# Side-chain recognition between a minibinder and an actinomycete protein

The target was a pyridoxamine 5'-phosphate oxidase family protein from Actinomycetes.

Target sequence: MSDELQYLDPAACLALIERVTVGRIAWSEDDGTVTILPVNFVMDGEALVFTTAPGAKLDAVRGGRPLTFEADDLEPALRTAWSVLITGQAEIVTDPDETERLRELPLNPWIRSPKDLFVRLTPRQISGRRLPLHPGGVTTEHIDPADESP

Starting minibinder sequence: GLRIRFQLSLAEVQRLARKYGNKIDFDNLPRSPKDPTRPPQIVDIGGIELYVFEKDGKLFLEEVPQ

Predicted complex (target, then binder):
């Protein structure tokens, strides 16, 4: 039996990324290189929210570049994993009412600054994949096919 | 068709519970997925639901059928 990835629909992808608090954002630089940085994030509906201070992340958002977000989880004990990619457009949140609302979300950045700006990434494309559970685990038990329920 | 059970140590099950934010009542584990004397306990590992049970002093996880 070949190992086969399960492709996930967008709703499943969004549900999975809510289970982690760190992902990575990526963008192309003007010289053709790609920059990838970790971010703490939280979901706000179907959008992703993170914070940024002055620097490369903020410059990419202000430049209007498409961003790619990636999150994943790996569990070796069950030999299972998933990964989700989201490509979309990011914008800095400037509305004071929205900024106040976003402050109440459980965003817990590793590096905190009182002057950080909120960035909202609106998905344009969502894709994800999962390695299913398979019998290569630590211990398996086989059940008689006559007892199997569909 | 095969049904897959993972036998894990207590330490491994506790680690998984902490990693994925699951609460497990170890004093009240069922003895099988269909044990009529105790309510099933289910954990969610990476979006996959699994029964947690204890049989003959050993801990097991088994995928919940969809």
């Amino acid at each position: 039996m070949s190992d086969e990835l399960q492709y996930l629909d967008p709703a499943a992808c969004l549900a999975l990324i809510e289970r982690v608090t760190v992902g990575r954002i990526a963008w192309s630089e003007d010289d053709g290189t790609v920059t990838i940085l970790p971010v703490n994030f939280v979901m706000d509906g179907e959008a992703l929210v993170f914070t940024t201070a002055p620097g490369a992340k903020l410059d990419a958002v202000r430049g209007g570049r498409p961003l790619t977000f990636e999150a994943d989880d790996l569990e070796p004990a069950l030999r299972t994993a998933w990964s989700v990619l989201i490509t979309g457009q990011a914008e800095i949140v400037t509305d004071p009412d929205e900024t106040e609302r976003l402050r109440e979300l459980p965003l817990n950045p590793w590096i905190r600054s009182p002057k950080d700006l909120f960035v909202r990434l609106t998905p344009r494309q969502i894709s994800g994949r999962r390695l299913p559970l398979h019998p290569g685990g630590v211990t398996t038990e086989h059940i008689d096919p006559a007892d199997e329920s569909p | 068709g095969l049904r897959i059970r993972f036998q894990l140590s207590l330490a491994e099950v506790q680690r998984l519970a902490r990693k994925y934010g699951n609460k497990i009542d170890f004093d009240n584990l069922p003895r099988s997925p269909k044990d009529p004397t105790r309510p099933p306990q289910i954990v969610d590992i990476g979006g996959i639901e699994l029964y947690v049970f204890e049989k003959d002093g050993k801990l097991f996880l088994e995928e919940v059928p969809q």

All structures and outcomes described here were computed predictions, and none was tested by experiment.

## The binder's helix and strands

In the starting binder, histidine in place of Arg15 reduced predicted binding. The arginine had reached from the helix to form a salt bridge with target Glu75. Histidine is shorter and mostly uncharged, so it probably could not replace that link, although the variant's position on the target was too uncertain to confirm this. The starting design remained the running best.

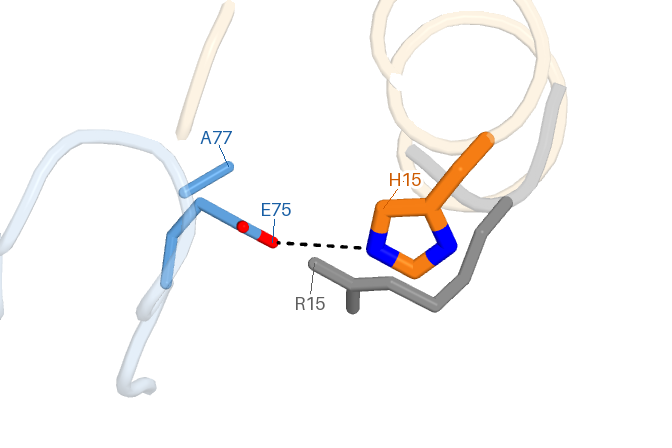
Histidine in place of binder Arg15, near target Glu75 and Ala77, with the old side chain in gray, the new one in orange and target residues in blue. Dashes in these pictures mark polar contacts in a single prediction; the discussion ignores those that don't recur across predictions.

With valine in place of Ile4, the binder's predicted affinity was maintained. Isoleucine, on the first strand, had rested against target His134, Pro135 and Thr140, whereas the smaller valine touched target Met1. Both side chains are branched, nonpolar and well suited to a strand, which may explain the tolerance. The mutation was not carried forward.

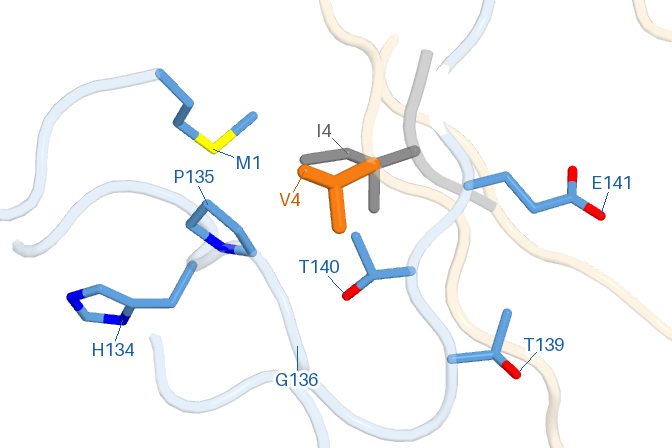
Valine in place of binder Ile4, with target residues including Met1, His134, Pro135 and Thr140.

Lysine in place of Arg15, together with leucine in place of Glu63, was predicted to be unfavorable for binding. Binder Arg15 had paired with target Glu75, and Glu63, on the binder's fourth strand, had lain against target Leu133. Lysine kept the positive charge but lacked arginine's reach and broad hydrogen-bonding tip. No reliable arrangement of the complex emerged, and neither mutation could be blamed alone.

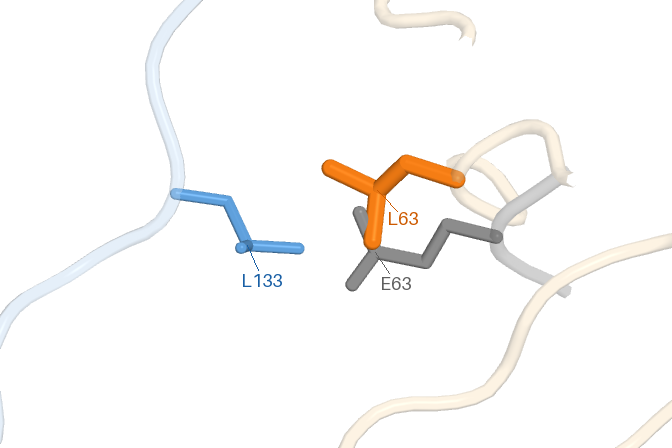
Leucine in place of binder Glu63, beside target Leu133.

Leucine in place of Asp44, combined with phenylalanine in place of Leu61, did not appreciably alter modelled binding. On the binder's second strand, a salt bridge to target Arg19 dwindled to a glancing contact, and on the fourth, position 61 lost touch with target Leu78. New hydrogen bonds involving the backbone joined binder Tyr20 to target Arg19 and binder Gly46 to target Arg130, perhaps offsetting the losses. The running best was unchanged.

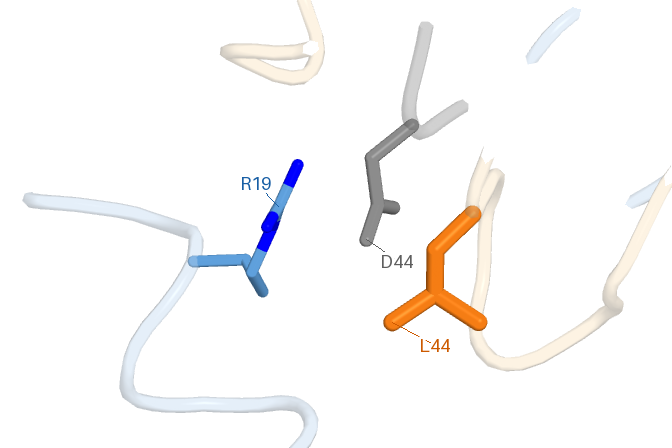
Leucine in place of binder Asp44, beside target Arg19.

Predicted affinity decreased in the variant with asparagine in place of Gln7 and glycine in place of Leu16. Binder Gln7 had met target Thr139, and binder Leu16 had leaned on target Glu75. Asparagine shortened one side chain, while glycine removed the other and may have loosened the helix. The variant could not be placed with confidence, so these explanations remained conjecture.

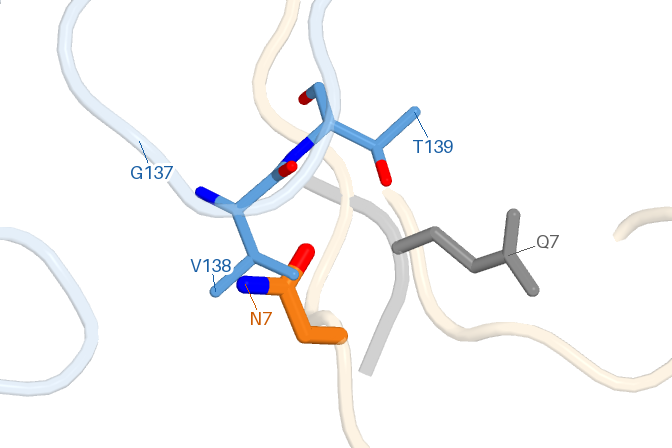
Asparagine in place of binder Gln7, near target Gly137, Val138 and Thr139, with the variant superimposed on the earlier design's pose.

Glutamate in place of binder Arg5 was roughly neutral for predicted binding. The charge reversal removed a salt bridge to target Glu141, and the new side chain settled against target His142. Neighboring binder residues Leu2 and Arg3 also lost contacts. That so little followed suggested that this salt bridge contributed little on balance. Arg5 was retained.

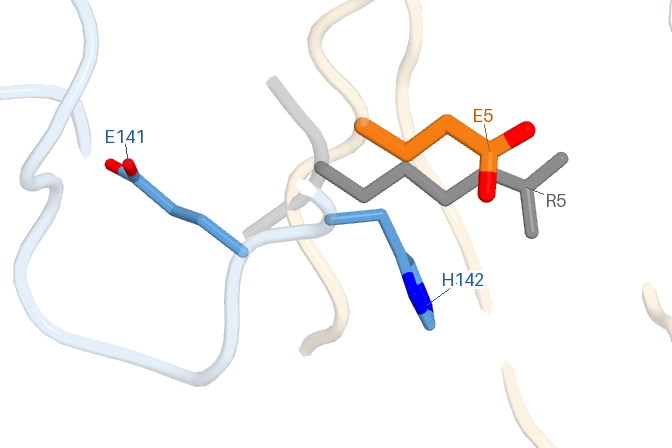
Glutamate in place of binder Arg5, near target Glu141 and His142.

## The target's acidic patch and the binder's loops

In the binder's helix, isoleucine in place of Leu16 boosted predicted binding. Isoleucine lay against target Glu75 just as leucine had, so the local contacts did not explain the gain. Farther away, binder Leu2, Ile4 and Phe6 gained contacts with target Asp144, His142 and Pro135, respectively, while binder Ile45 drew away from target Leu78. The different branching may have adjusted how the whole binder sat. This variant became the running best.

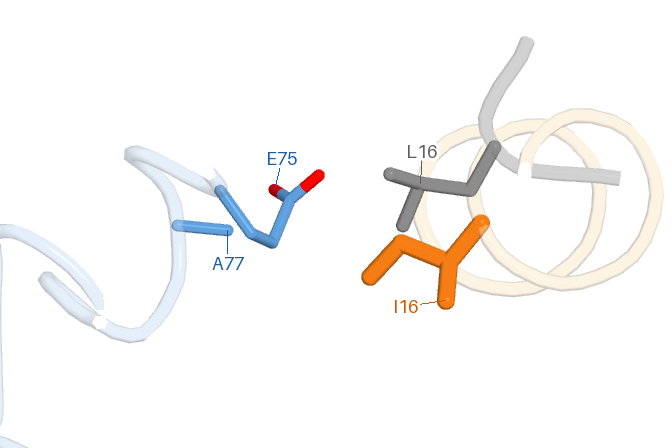
Isoleucine in place of binder Leu16, near target Glu75 and Ala77.

Expected affinity decreased with arginine in place of binder Lys19. The lysine had formed salt bridges with target Asp73 and Glu75 and donated a hydrogen bond to the backbone of target Leu74. Arginine kept only the bridge to Asp73. Lysine's compact ammonium group appeared to fit this cluster of oxygen atoms more readily than a broad, flat guanidinium group of the same charge.

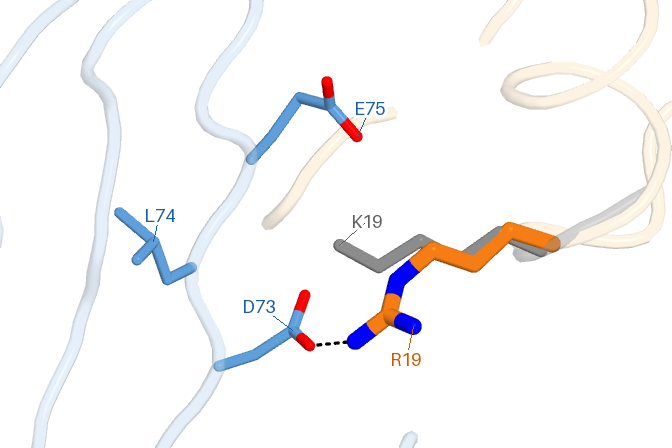
Arginine in place of binder Lys19, beside target Asp73, Leu74 and Glu75.

Proline in place of Lys23 and leucine in place of Gly47, both in binder loops, were together favorable for computed binding. Position 23 made no lasting contact with the target before or after. Gly47 had only grazed the surface, whereas leucine filled the space against Ala12 and Leu16 of a target helix, and binder Asp44 gained a backbone hydrogen bond to target Arg19. Burial of nonpolar surface was a plausible cause, but proline might also have helped by stiffening its loop. Both mutations entered the running best.

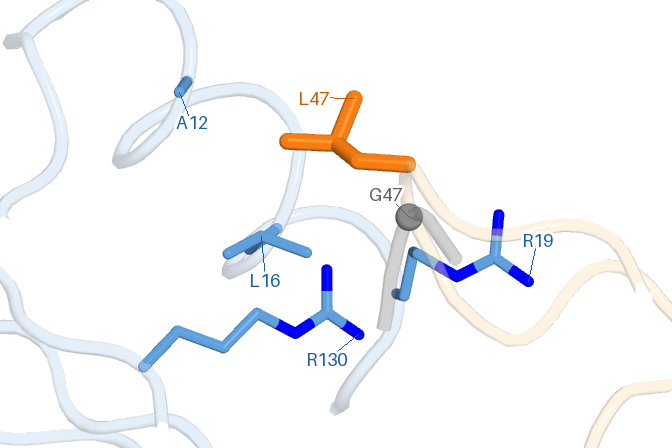
Leucine in place of binder Gly47, among target Ala12, Leu16, Arg19 and Arg130.

In this binder, glutamine in place of Lys19 with alanine in place of Arg31 greatly reduced predicted binding. The neutral glutamine gave up lysine's salt bridges and backbone hydrogen bond and merely brushed target Glu75, and the binder shifted on the target. Loop position 31 had no steady contact in either form. The lost lysine was therefore the likelier cause, though this variant did not separate the mutations.

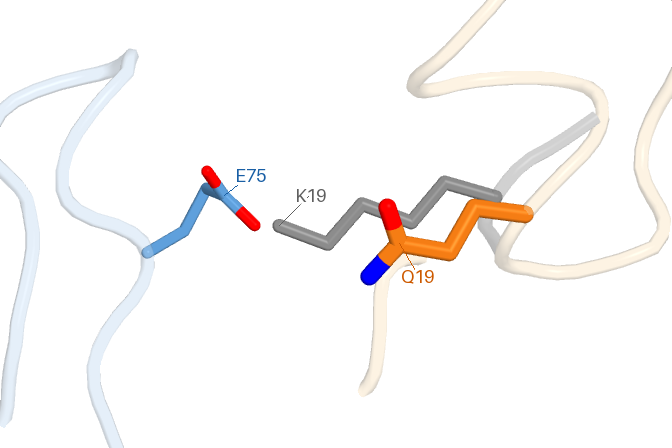
Glutamine in place of binder Lys19, near target Glu75, with the old binder superimposed on the new pose.

Modelled affinity fell sharply in the variant with valine in place of Phe6 and leucine in place of Gly46. On the first strand, valine still reached target Leu78 and met Val138, but it lost the ring's contacts with target Leu133 and Thr140. In the loop, leucine pressed against target Asp73, Leu74, Thr80, Ala81 and Trp82, while binder Leu47 slipped off target Ala12. Either the missing ring or crowding beside the acidic patch could have outweighed the added contacts.

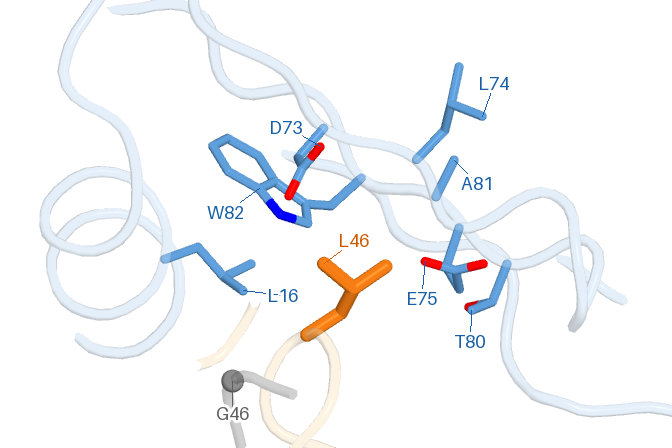
Leucine in place of binder Gly46, with target residues including Asp73, Leu74, Thr80, Ala81 and Trp82.

## The target's C-terminal segment and acidic patch

Glutamate in place of Leu2 was predicted to be favorable for binding. Near the binder's N-terminus, leucine had touched target Asp144, whereas glutamate lay against target His142. A polar side chain may have suited this polar edge better, although no new salt bridge or hydrogen bond appeared to account for the gain. The mutation was added to the running best.

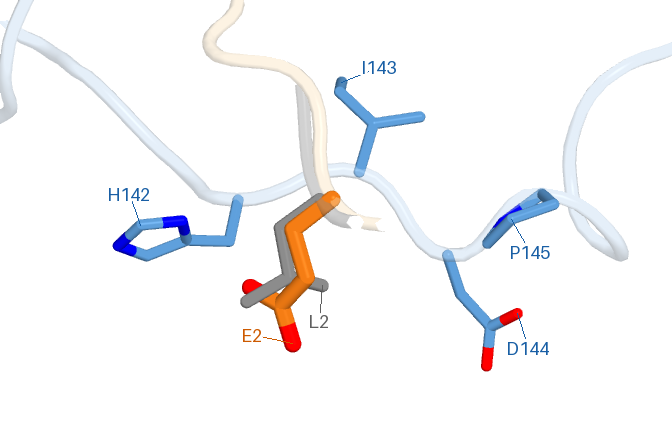
Glutamate in place of binder Leu2, near target His142, Ile143, Asp144 and Pro145.

Arginine in place of binder Lys19, this time with valine in place of Ile48, reduced predicted binding by a wide margin. Here arginine preserved the links to target Asp73, Leu74 and Glu75. The shorter valine, in the binder's loop, kept hold of target Leu133 but no longer reached target Arg130, and binder Leu8 parted from target Val138. Arginine alone had been unfavorable earlier, so both mutations may have contributed, but these modest contact changes did not fully explain so large a decline.

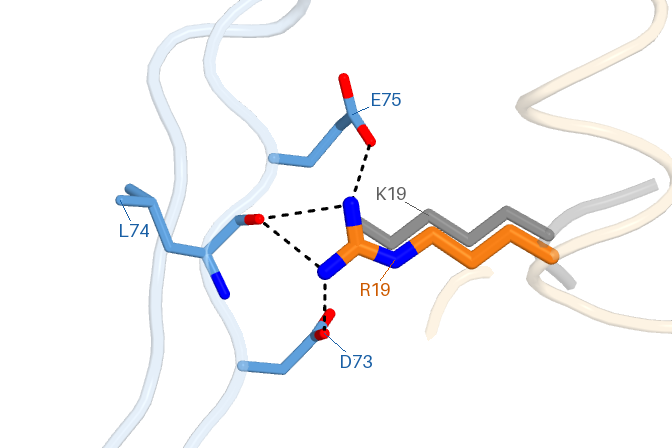
Arginine in place of binder Lys19 in the double variant, beside target Asp73, Leu74 and Glu75.

With lysine in place of Glu62, the binder's computed affinity decreased. The glutamate, on the fourth strand, had sat close to the like-charged target Glu148, and lysine turned that encounter into a salt bridge. However, the main-chain hydrogen bonds from binder Arg3 to target Ile143 and from binder Arg5 to target Glu141 were lost. The pairing of these strands seemed to be worth more than the new charge pair.

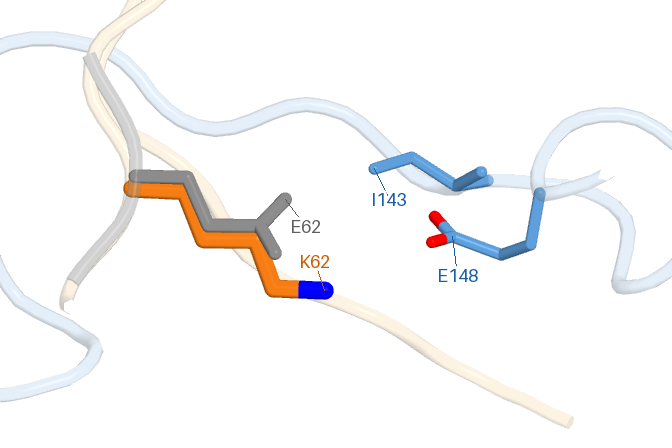
Lysine in place of binder Glu62, near target Ile143 and Glu148.

Glutamate in place of binder Lys19 was strongly unfavorable for predicted binding. The mutation abolished the links to target Asp73, Leu74 and Glu75 and left a negative charge near Glu75. As a single change, it gave the clearest evidence that this site favored a positive group, with lost attraction and added repulsion probably acting together.

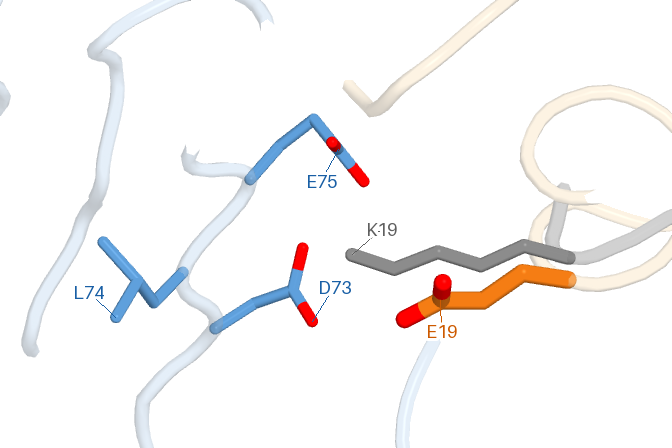
Glutamate in place of binder Lys19, beside target Asp73, Leu74 and Glu75.

## The surface around target Leu78, Thr80 and Asp73

In the binder's loops, phenylalanine in place of Pro36 with aspartate in place of Ile45 greatly weakened expected binding. Proline had skimmed target Pro150, and phenylalanine found no steady partner. Isoleucine had covered target Leu78, whereas aspartate only grazed target Arg19, and binder Gln7, Leu8 and Tyr20 also lost packing. Exchanging a nonpolar contact for a charge was probably costly, though removing the proline could also have disturbed the fold.

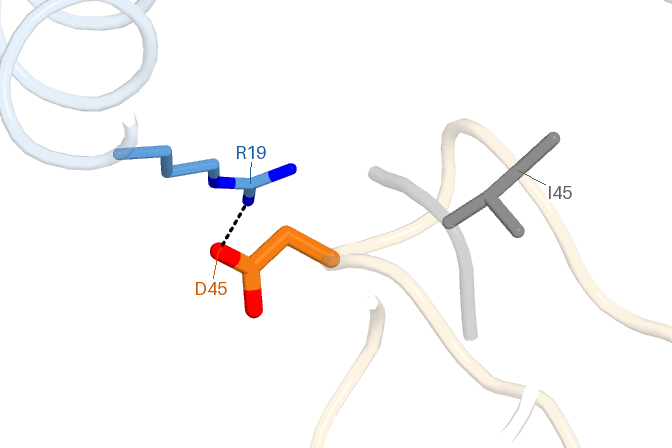
Aspartate in place of binder Ile45, near target Arg19, with the old binder superimposed on the new pose.

Predicted affinity dropped steeply with tyrosine in place of binder Leu47. The ring kept contact with target Leu16 but left Ala12 and extended to Thr80, Trp82 and Arg130, forming hydrogen bonds to target Thr80 and the backbone of Ala81. Meanwhile binder Gly46 lost its hydrogen bond to target Arg130, and binder Ile48 lost its packing there. Although tyrosine made its own backbone bond to Arg130, its bulk apparently displaced a loop that had fitted better around leucine.

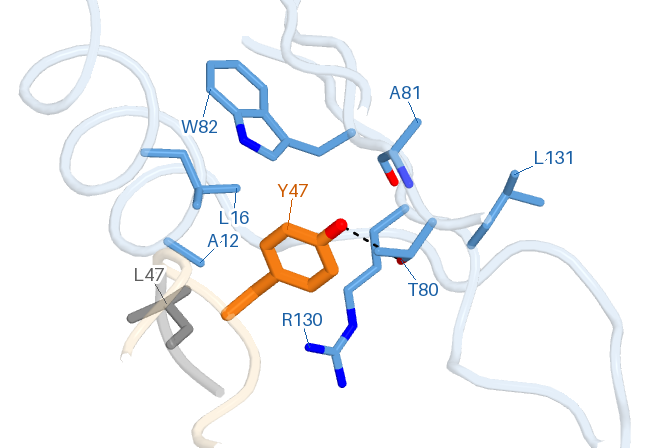
Tyrosine in place of binder Leu47, with target residues including Ala12, Leu16, Thr80, Ala81, Trp82 and Arg130.

Isoleucine in place of binder Tyr20 was unfavorable for modelled binding. From the helix, tyrosine had laid its ring against target Asp73 and Glu75 and formed a hydrogen bond to Asp73. Isoleucine made only a faint contact with target Arg19, presumably lacking the length and the hydroxyl group needed to engage the acidic patch. Tyr20 was kept.

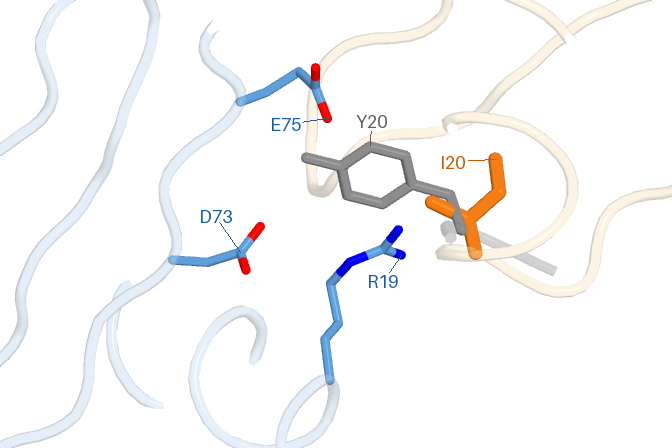
Isoleucine in place of binder Tyr20, near target Arg19, Asp73 and Glu75.

## The interface as a whole

The best design overall carried glutamate in place of Leu2, isoleucine in place of Leu16, proline in place of Lys23 and leucine in place of Gly47. It was predicted to bind far better than the starting design, and its interface was modelled with confidence.

Final minibinder sequence: GERIRFQLSLAEVQRIARKYGNPIDFDNLPRSPKDPTRPPQIVDIGLIELYVFEKDGKLFLEEVPQ

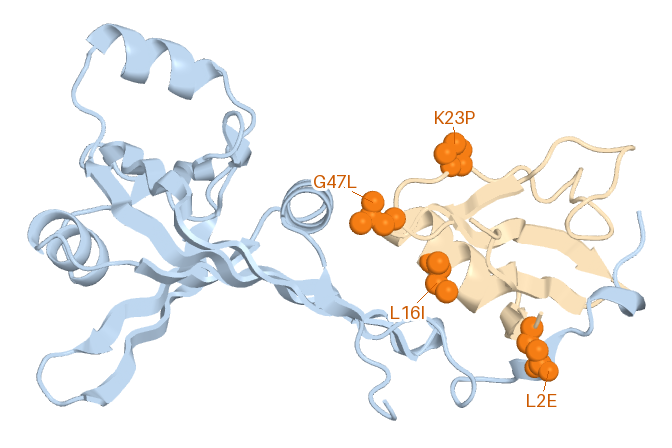
The whole final complex, with the target in pale blue, the binder in pale orange and the side chains that differ from the start as orange spheres.

The predictions favored a binder helix that met target Asp73 and Glu75 with particular side chains: lysine at 19, arginine at 15 and tyrosine at 20, with isoleucine preferred to leucine at 16. Every variant that replaced Lys19 fared worse, even when the charge was conserved.

In the binder's loop at positions 45 to 48, they favored aliphatic side chains of moderate size: Ile45 against target Leu78, Leu47 against target Ala12 and Leu16, and Ile48 against target Arg130 and Leu133, with glycine left at 46. Tyrosine at 47 was a change to avoid. A charge at 45, bulk at 46 and a shorter side chain at 48 were also suspect, though each was tried only alongside another mutation.

Along the binder's first strand, the favored design paired its backbone with target Thr139, Glu141 and Ile143, placed glutamate at 2, and kept the Phe6 ring against target Leu78 and Leu133. Binder positions 4 and 5 tolerated the substitutions tried. Overall, the predictions gave no reward for an extra salt bridge or a larger side chain that came at the expense of this strand pairing or the fit of the loop.